Researcher: The surface our nanobody covers on the SirA-like protein from Betaproteobacteria is made mostly of helices and loops, with prolines and hydrophobic side chains lying among charged ones.

The target sequence is: MNTPTIVDARGMEPPVPFEMAMEAVADLAPGQAVTLLLDRMPHPLFRILDRDGYRYTPTVRDDAVVEVLIERP

The starting nanobody, numbered sequentially rather than by an antibody scheme, is: EVQLVESGGGVVQPGGSLRLSCAASGFTIGSSNMYWYRQAAGIERELIASISSSGFIYYADSVKGRFTISRDNSENTMYLQMNSLRAEDTGLYYCVKPENENSDPLFDDEELHWGQGTLVTVSS

Co-folded model of the target and the binder:
Amino acid sequence: MNTPTIVDARGMEPPVPFEMAMEAVADLAPGQAVTLLLDRMPHPLFRILDRDGYRYTPTVRDDAVVEVLIERP
Amino acid sequence: EVQLVESGGGVVQPGGSLRLSCAASGFTIGSSNMYWYRQAAGIERELIASISSSGFIYYADSVKGRFTISRDNSENTMYLQMNSLRAEDTGLYYCVKPENENSDPLFDDEELHWGQGTLVTVSS
């Protein structure tokens, strides 16, 4: 089983994190997953993912990095 | 002073087409993420299309394949071409931008500048 793709948008200038996240989600095929690494919790992204039927699991690491696992069922 | 002025709304039959315009002033439209939101009566505003400063385009599933977002930087104007319109597309359509250039739409949707809206009515 392949390691999930990592998309690291930390430290990027706006609007690069948005572009990277939306491109990663758009590229997901059914059954695939991607992990986003972000500096902050992306609440607007969660609303989009909920609307479109994606599953997501946010985790805040001890170093404050926000990891979001996104799965297309 | 930032201003967003939507136009092009109207009454159209199902299956018809409309082209919305968003004339921007007070900033350069090509330097900003730009959004179209819509609001049907009794429901929350929903993001239906966006175009980033680099040209990345997003569409909500409900409009994908029927709507096309674009912009003309020489006219400082964003457009939404709406084809194959349905009754459920009825609503108030807003042109939206981030309030400042350092906001990332992934995190800062609360810092948005909204136009006044243009009404689209799809009815037979």

Modeller: All structures and outcomes here are computed predictions, not measurements, and real binding may differ. Each trial is compared with the baseline, the best design so far.

Researcher: What does asparagine 33 to aspartate do in the binder's CDR1?

Modeller: The modelled interface is essentially unchanged, so the baseline stays. Both side chains rest against target Pro15, suggesting that a charge is tolerated at this size.

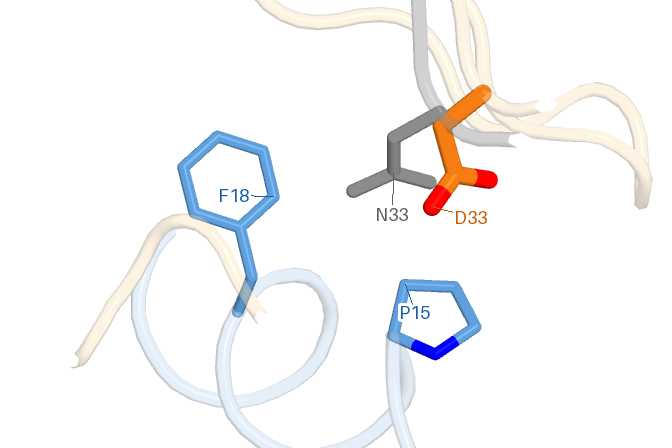
Asparagine 33 to aspartate, with the old side chain gray, the new one orange, and target Pro15 and Phe18 blue. Only one of the repeated predictions is pictured each time, with dashes for its possible hydrogen bonds; the text goes by what most predictions agree on, which may be fewer bonds.

Researcher: And tyrosine 58 to arginine, in CDR2?

Modeller: The modelled interface deteriorates. Tyrosine lies against target Met22 and hydrogen-bonds to target Arg51. The variant has no reliable placement, but arginine would remove the ring and could repel Arg51.

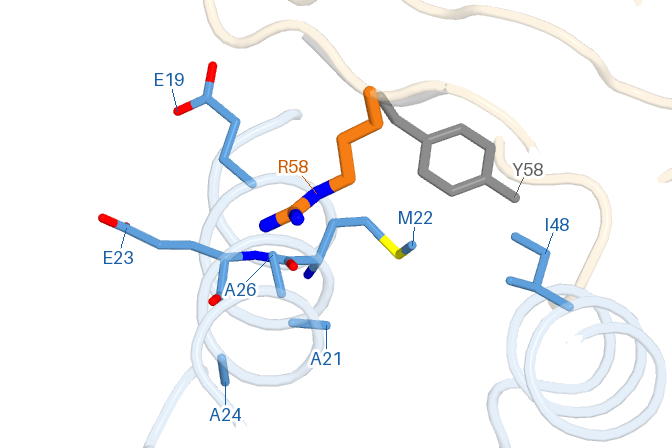
Tyrosine 58 to arginine, overlaid on the baseline pose, with target Glu19, Met22 and Ile48.

Researcher: What about phenylalanine 107 to arginine, in CDR3?

Modeller: It makes the modelled interface deteriorate sharply. The ring nestles among target Pro17, Leu38, Arg40, Met41 and Pro42. Where arginine would sit is uncertain, but a largely nonpolar patch that already carries a positive charge probably suits it poorly.

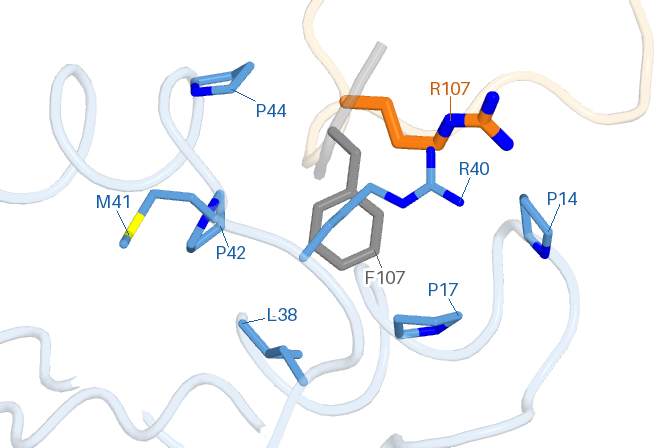
Phenylalanine 107 to arginine, with target Pro17, Leu38 and Arg40.

Researcher: Suppose we pair tyrosine 58 to phenylalanine with phenylalanine 107 to leucine?

Modeller: The modelled interface deteriorates, with no dependable pose. Binder position 58 loses the hydroxyl that can bond to target Arg51, and position 107 loses its ring against target Pro17 and Leu38. Either loss could be responsible.

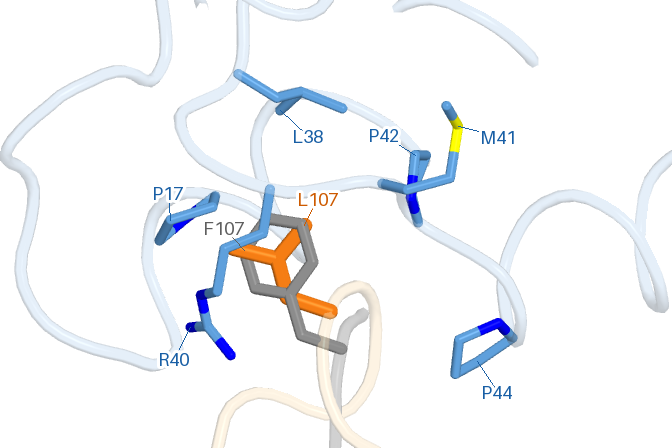
Phenylalanine 107 to leucine, with target Pro17, Leu38 and Pro42.

Researcher: How does leucine 106 to phenylalanine fare in CDR3?

Modeller: Here too the modelled interface deteriorates. Leucine fills a hydrophobic pocket of target Pro17, Phe18, Ala21, Leu38, Pro42 and Leu45. The new arrangement is unclear, but a rigid ring may be too bulky there.

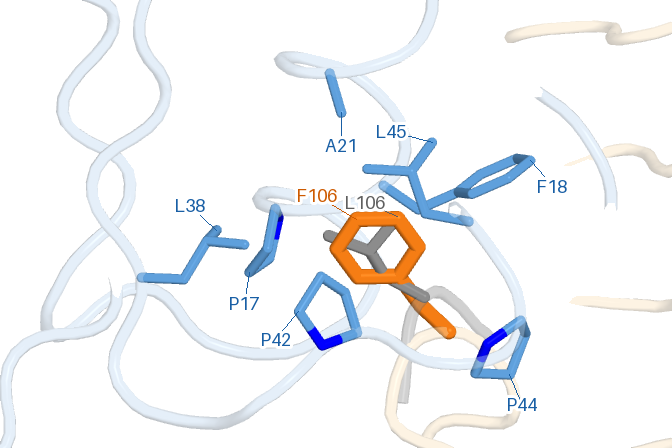
Leucine 106 to phenylalanine, with target Phe18, Ala21 and Leu45.

Researcher: And aspartate 104 to proline with phenylalanine 107 to methionine?

Modeller: The modelled interface deteriorates greatly, leaving the pose in doubt. Binder Asp104 lies along target Pro14, Pro15, Pro17 and Phe18, and hydrogen-bonds to the Phe18 backbone. Proline's side chain cannot make such a bond, and methionine replaces a well-packed ring, but their effects cannot be separated.

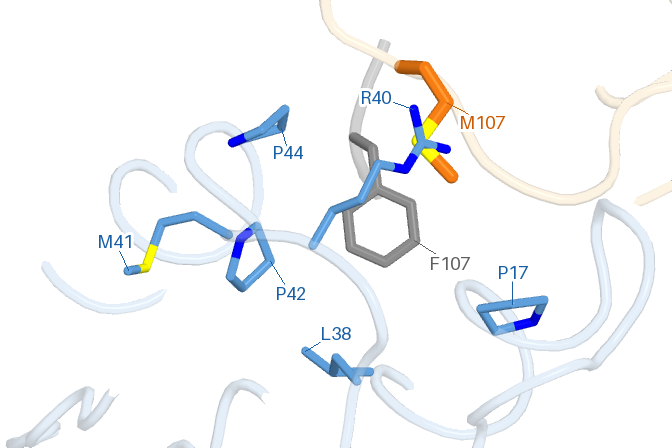
Phenylalanine 107 to methionine, overlaid on the baseline pose, with target Pro17, Leu38 and Arg40.

Researcher: What happens with phenylalanine 56 to tyrosine, in CDR2?

Modeller: With that substitution the modelled interface deteriorates. Phenylalanine leans on target Glu19 and Met22. An added hydroxyl may be hard to accommodate, though no trustworthy pose shows why.

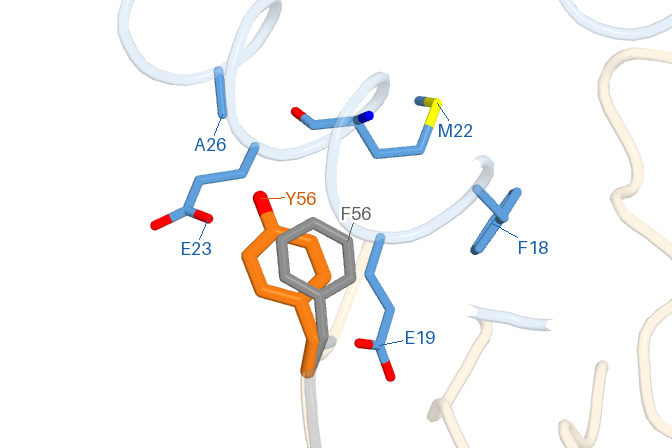
Phenylalanine 56 to tyrosine, overlaid on the baseline pose, with target Glu19, Met22 and Glu23.

Researcher: What about serine 103 to valine, in CDR3?

Modeller: The modelled interface improves greatly, and Val103 enters the baseline. Both residues only graze target Pro14, so contacts do not explain the gain. Branched valine might steady the binder's loop.

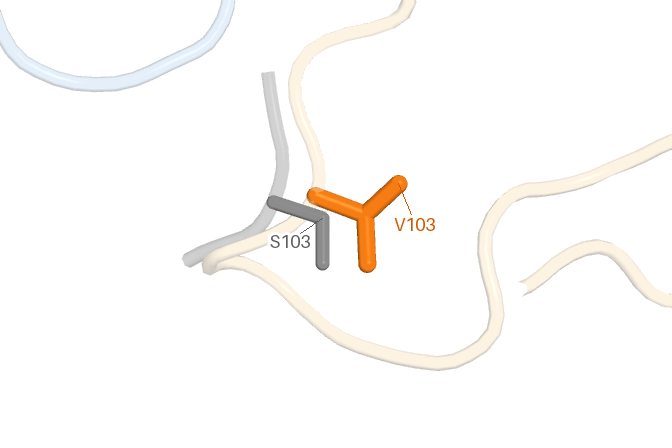
Serine 103 to valine, with no target residue near enough to draw.

Researcher: How about asparagine 33 to tyrosine with proline 105 to alanine?

Modeller: The modelled interface deteriorates severely. In the baseline, binder Asn33 meets target Pro15 and binder Pro105 meets target Phe18. The variant cannot be placed reliably; tyrosine might crowd its site, or alanine might loosen CDR3.

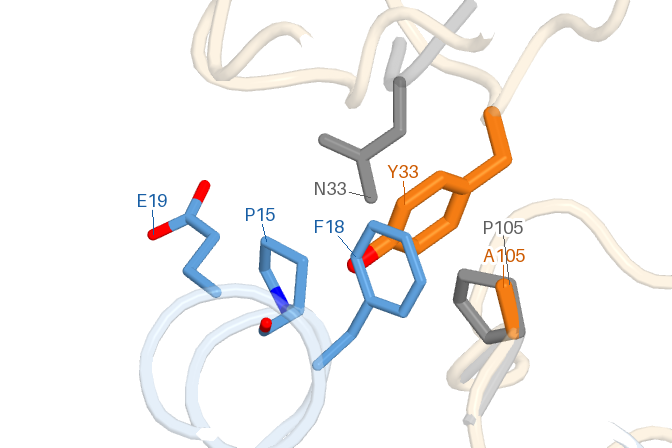
Asparagine 33 to tyrosine and proline 105 to alanine, with target Pro15, Phe18 and Glu19.

Researcher: And asparagine 33 to serine?

Modeller: This time the modelled interface improves, and Ser33 joins Val103 in the baseline. Serine keeps the contact with target Pro15, while binder Pro105 eases away from target Phe18. No new contact accounts for the gain, though a smaller residue may fit more easily.

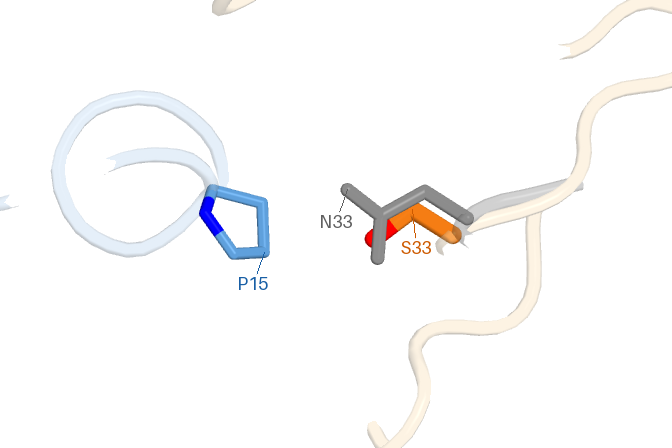
Asparagine 33 to serine, with target Pro15.

Researcher: What does serine 33 to tryptophan do?

Modeller: The modelled interface deteriorates sharply. Tryptophan reaches beyond target Pro15 to Phe18 and Glu19, and CDR3 gains some contacts. However, binder Leu47 and Asp104 lose their packing against target Phe18, and binder Glu46 loses a salt bridge to target Arg51. The large ring seems to displace more useful interactions.

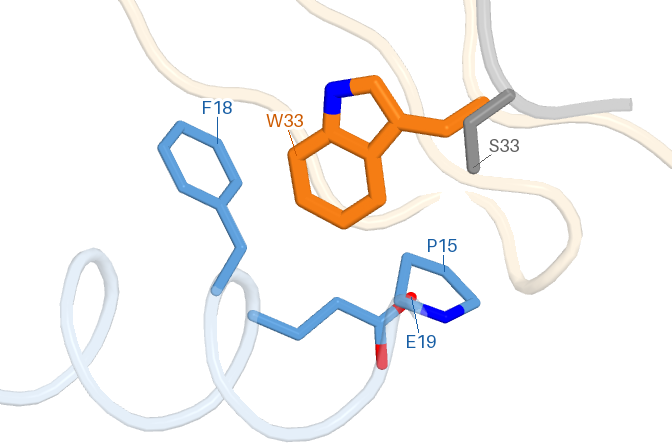
Serine 33 to tryptophan, with target Pro15, Phe18 and Glu19.

Researcher: How does a trial of tyrosine 58 to lysine turn out?

Modeller: It brings a large deterioration in the modelled interface. The baseline tyrosine touches target Phe18 and Met22 and bonds to target Arg51. Lysine's placement is unresolved, but like arginine it probably trades ring packing for an unwelcome positive charge.

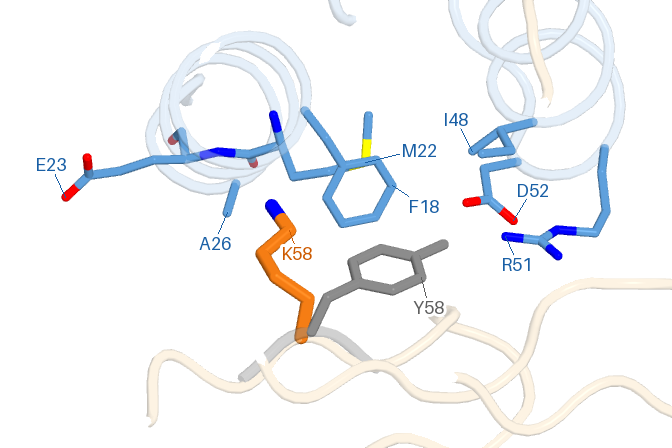
Tyrosine 58 to lysine, overlaid on the baseline pose, with target Phe18, Met22 and Arg51.

Researcher: And aspartate 108 to isoleucine, in CDR3?

Modeller: The modelled interface deteriorates. Aspartate, salt-bridged to target Arg40 in the starting design, now only brushes target Arg40 and Pro44. Isoleucine does pack against that arginine, but perhaps a nearby negative charge is worth more.

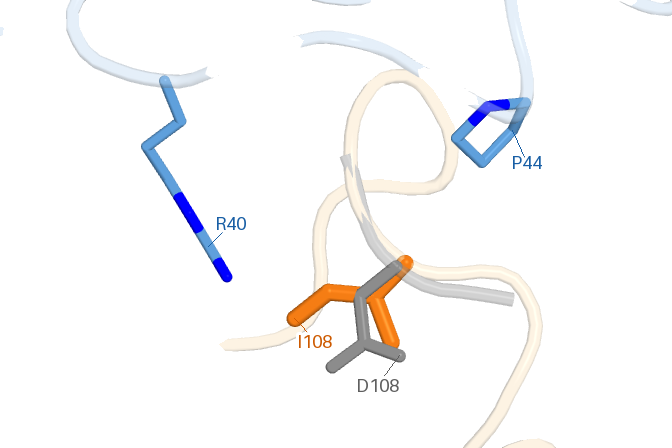
Aspartate 108 to isoleucine, with target Arg40 and Pro44.

Researcher: Suppose we combine valine 103 to threonine with aspartate 108 to glycine?

Modeller: Together they make the modelled interface deteriorate greatly, with no settled pose. Valine only skims target Pro14, as aspartate does target Arg40 and Pro44, so contacts explain little. Polar threonine or flexible glycine might alter the loop's shape.

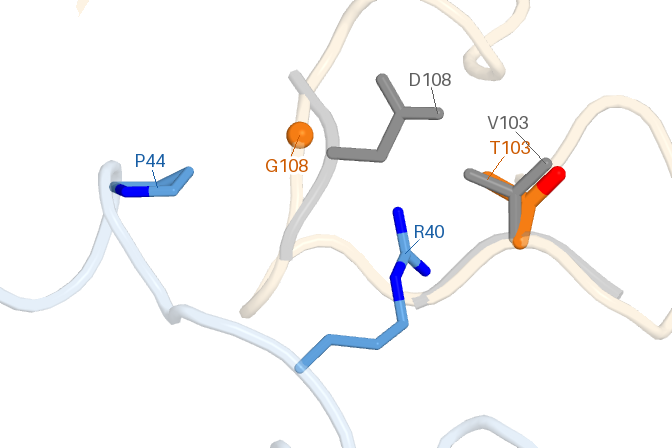
Valine 103 to threonine and aspartate 108 to glycine, with target Arg40 and Pro44.

Researcher: What does leucine 106 to phenylalanine do on the present baseline?

Modeller: The modelled interface deteriorates again, now severely. Leucine still sits among target Pro17, Phe18, Ala21, Leu38 and Leu45. The variant's pose is uncertain, but setbacks on both baselines suggest that this pocket selects for shape as well as hydrophobicity.

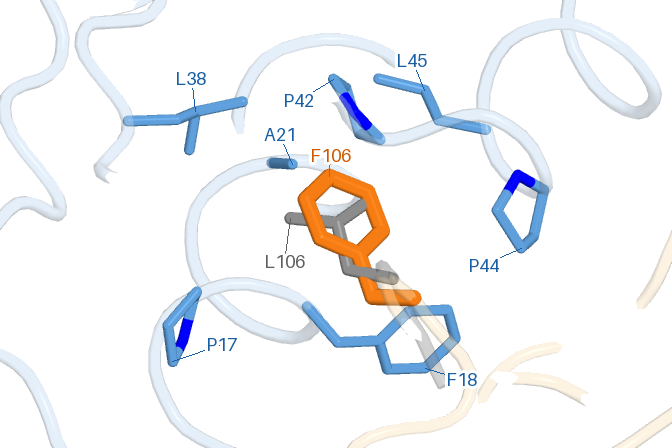
Leucine 106 to phenylalanine, with target Pro17, Leu38 and Leu45.

Researcher: How about glutamate 99 to isoleucine with proline 105 to isoleucine, both in CDR3?

Modeller: The modelled interface improves greatly, and both enter the baseline. Proline makes only glancing contact with target Phe18 and Pro44, whereas binder Ile105 packs against the Phe18 ring, a good nonpolar match. Binder position 99 has no consistent target contact before or after, but could influence the loop, so neither substitution can take the credit alone.

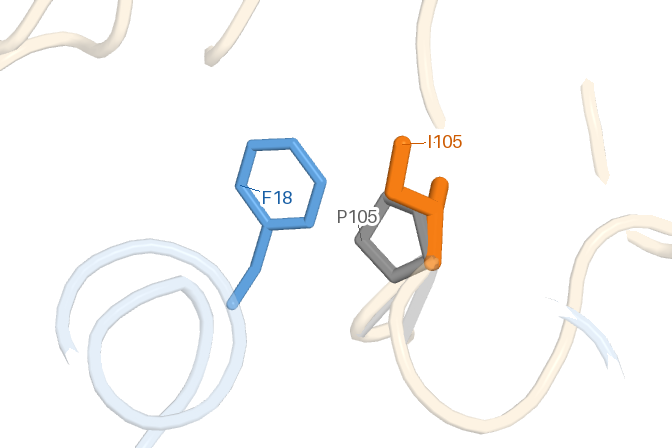
Proline 105 to isoleucine, with target Phe18.

Researcher: And serine 33 to phenylalanine with aspartate 104 to tryptophan?

Modeller: The modelled interface deteriorates sharply, and no reliable pose emerges. Serine lightly touches target Pro15, while aspartate fits against target Pro14, Pro15 and Pro17 and bonds to the backbone of target Phe18. Either ring could cause crowding, and that bond is probably lost.

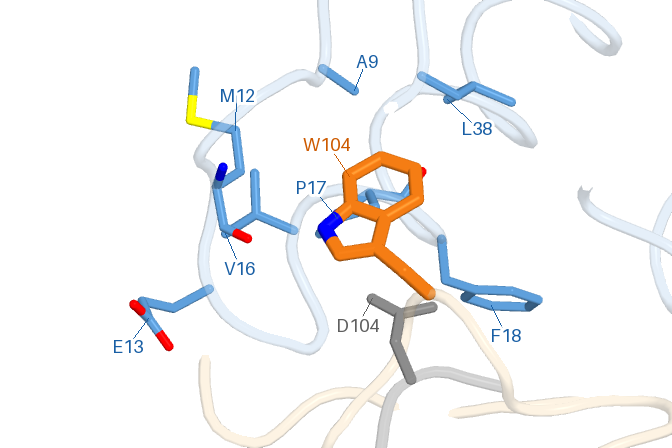
Aspartate 104 to tryptophan, overlaid on the baseline pose, with target Val16, Pro17 and Phe18.

Researcher: Which design comes out best overall?

Modeller: The one carrying asparagine 33 to serine, glutamate 99 to isoleucine, serine 103 to valine and proline 105 to isoleucine. Its modelled interface improves greatly over the start and is predicted with confidence.

Its sequence is: EVQLVESGGGVVQPGGSLRLSCAASGFTIGSSSMYWYRQAAGIERELIASISSSGFIYYADSVKGRFTISRDNSENTMYLQMNSLRAEDTGLYYCVKPINENVDILFDDEELHWGQGTLVTVSS

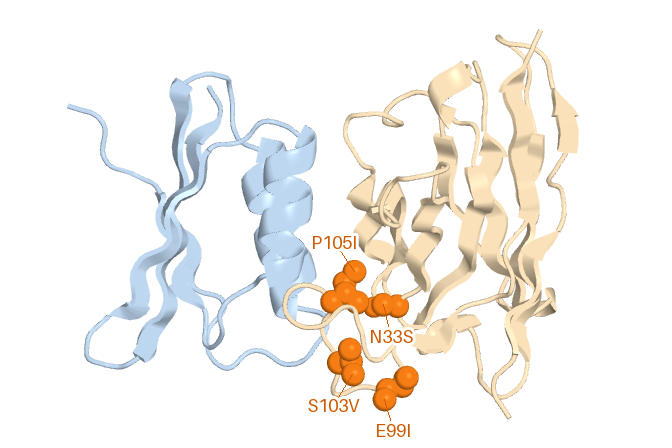
The whole final complex, with the target pale blue, the binder pale orange and side chains that differ from the start as orange spheres.

Researcher: So what does this target want from a binder?

Modeller: The predictions favor a CDR3 with Asp104 bonding to the backbone of target Phe18, aliphatic Ile105 against that residue's ring, Leu106 in the hydrophobic pocket, and aromatic Phe107 against target Pro17 and Leu38. In CDR2 they favor the rings of Phe56 and Tyr58 over target Met22, with the tyrosine bonding to target Arg51.

Polar contacts complete the modelled interface, though no trial tests them: binder Ser52 and Ser54 with target Glu19, binder Glu46 and the Leu47 backbone with target Arg51, and binder Asp109 with target Arg47.

At the binder's margins, the predictions favor a small serine at 33, valine at 103 and aspartate at 108. They argue against large rings at 33 or 106, a hydroxyl on the ring at 56, and positive charge at 58 or 107, beside the target's arginines.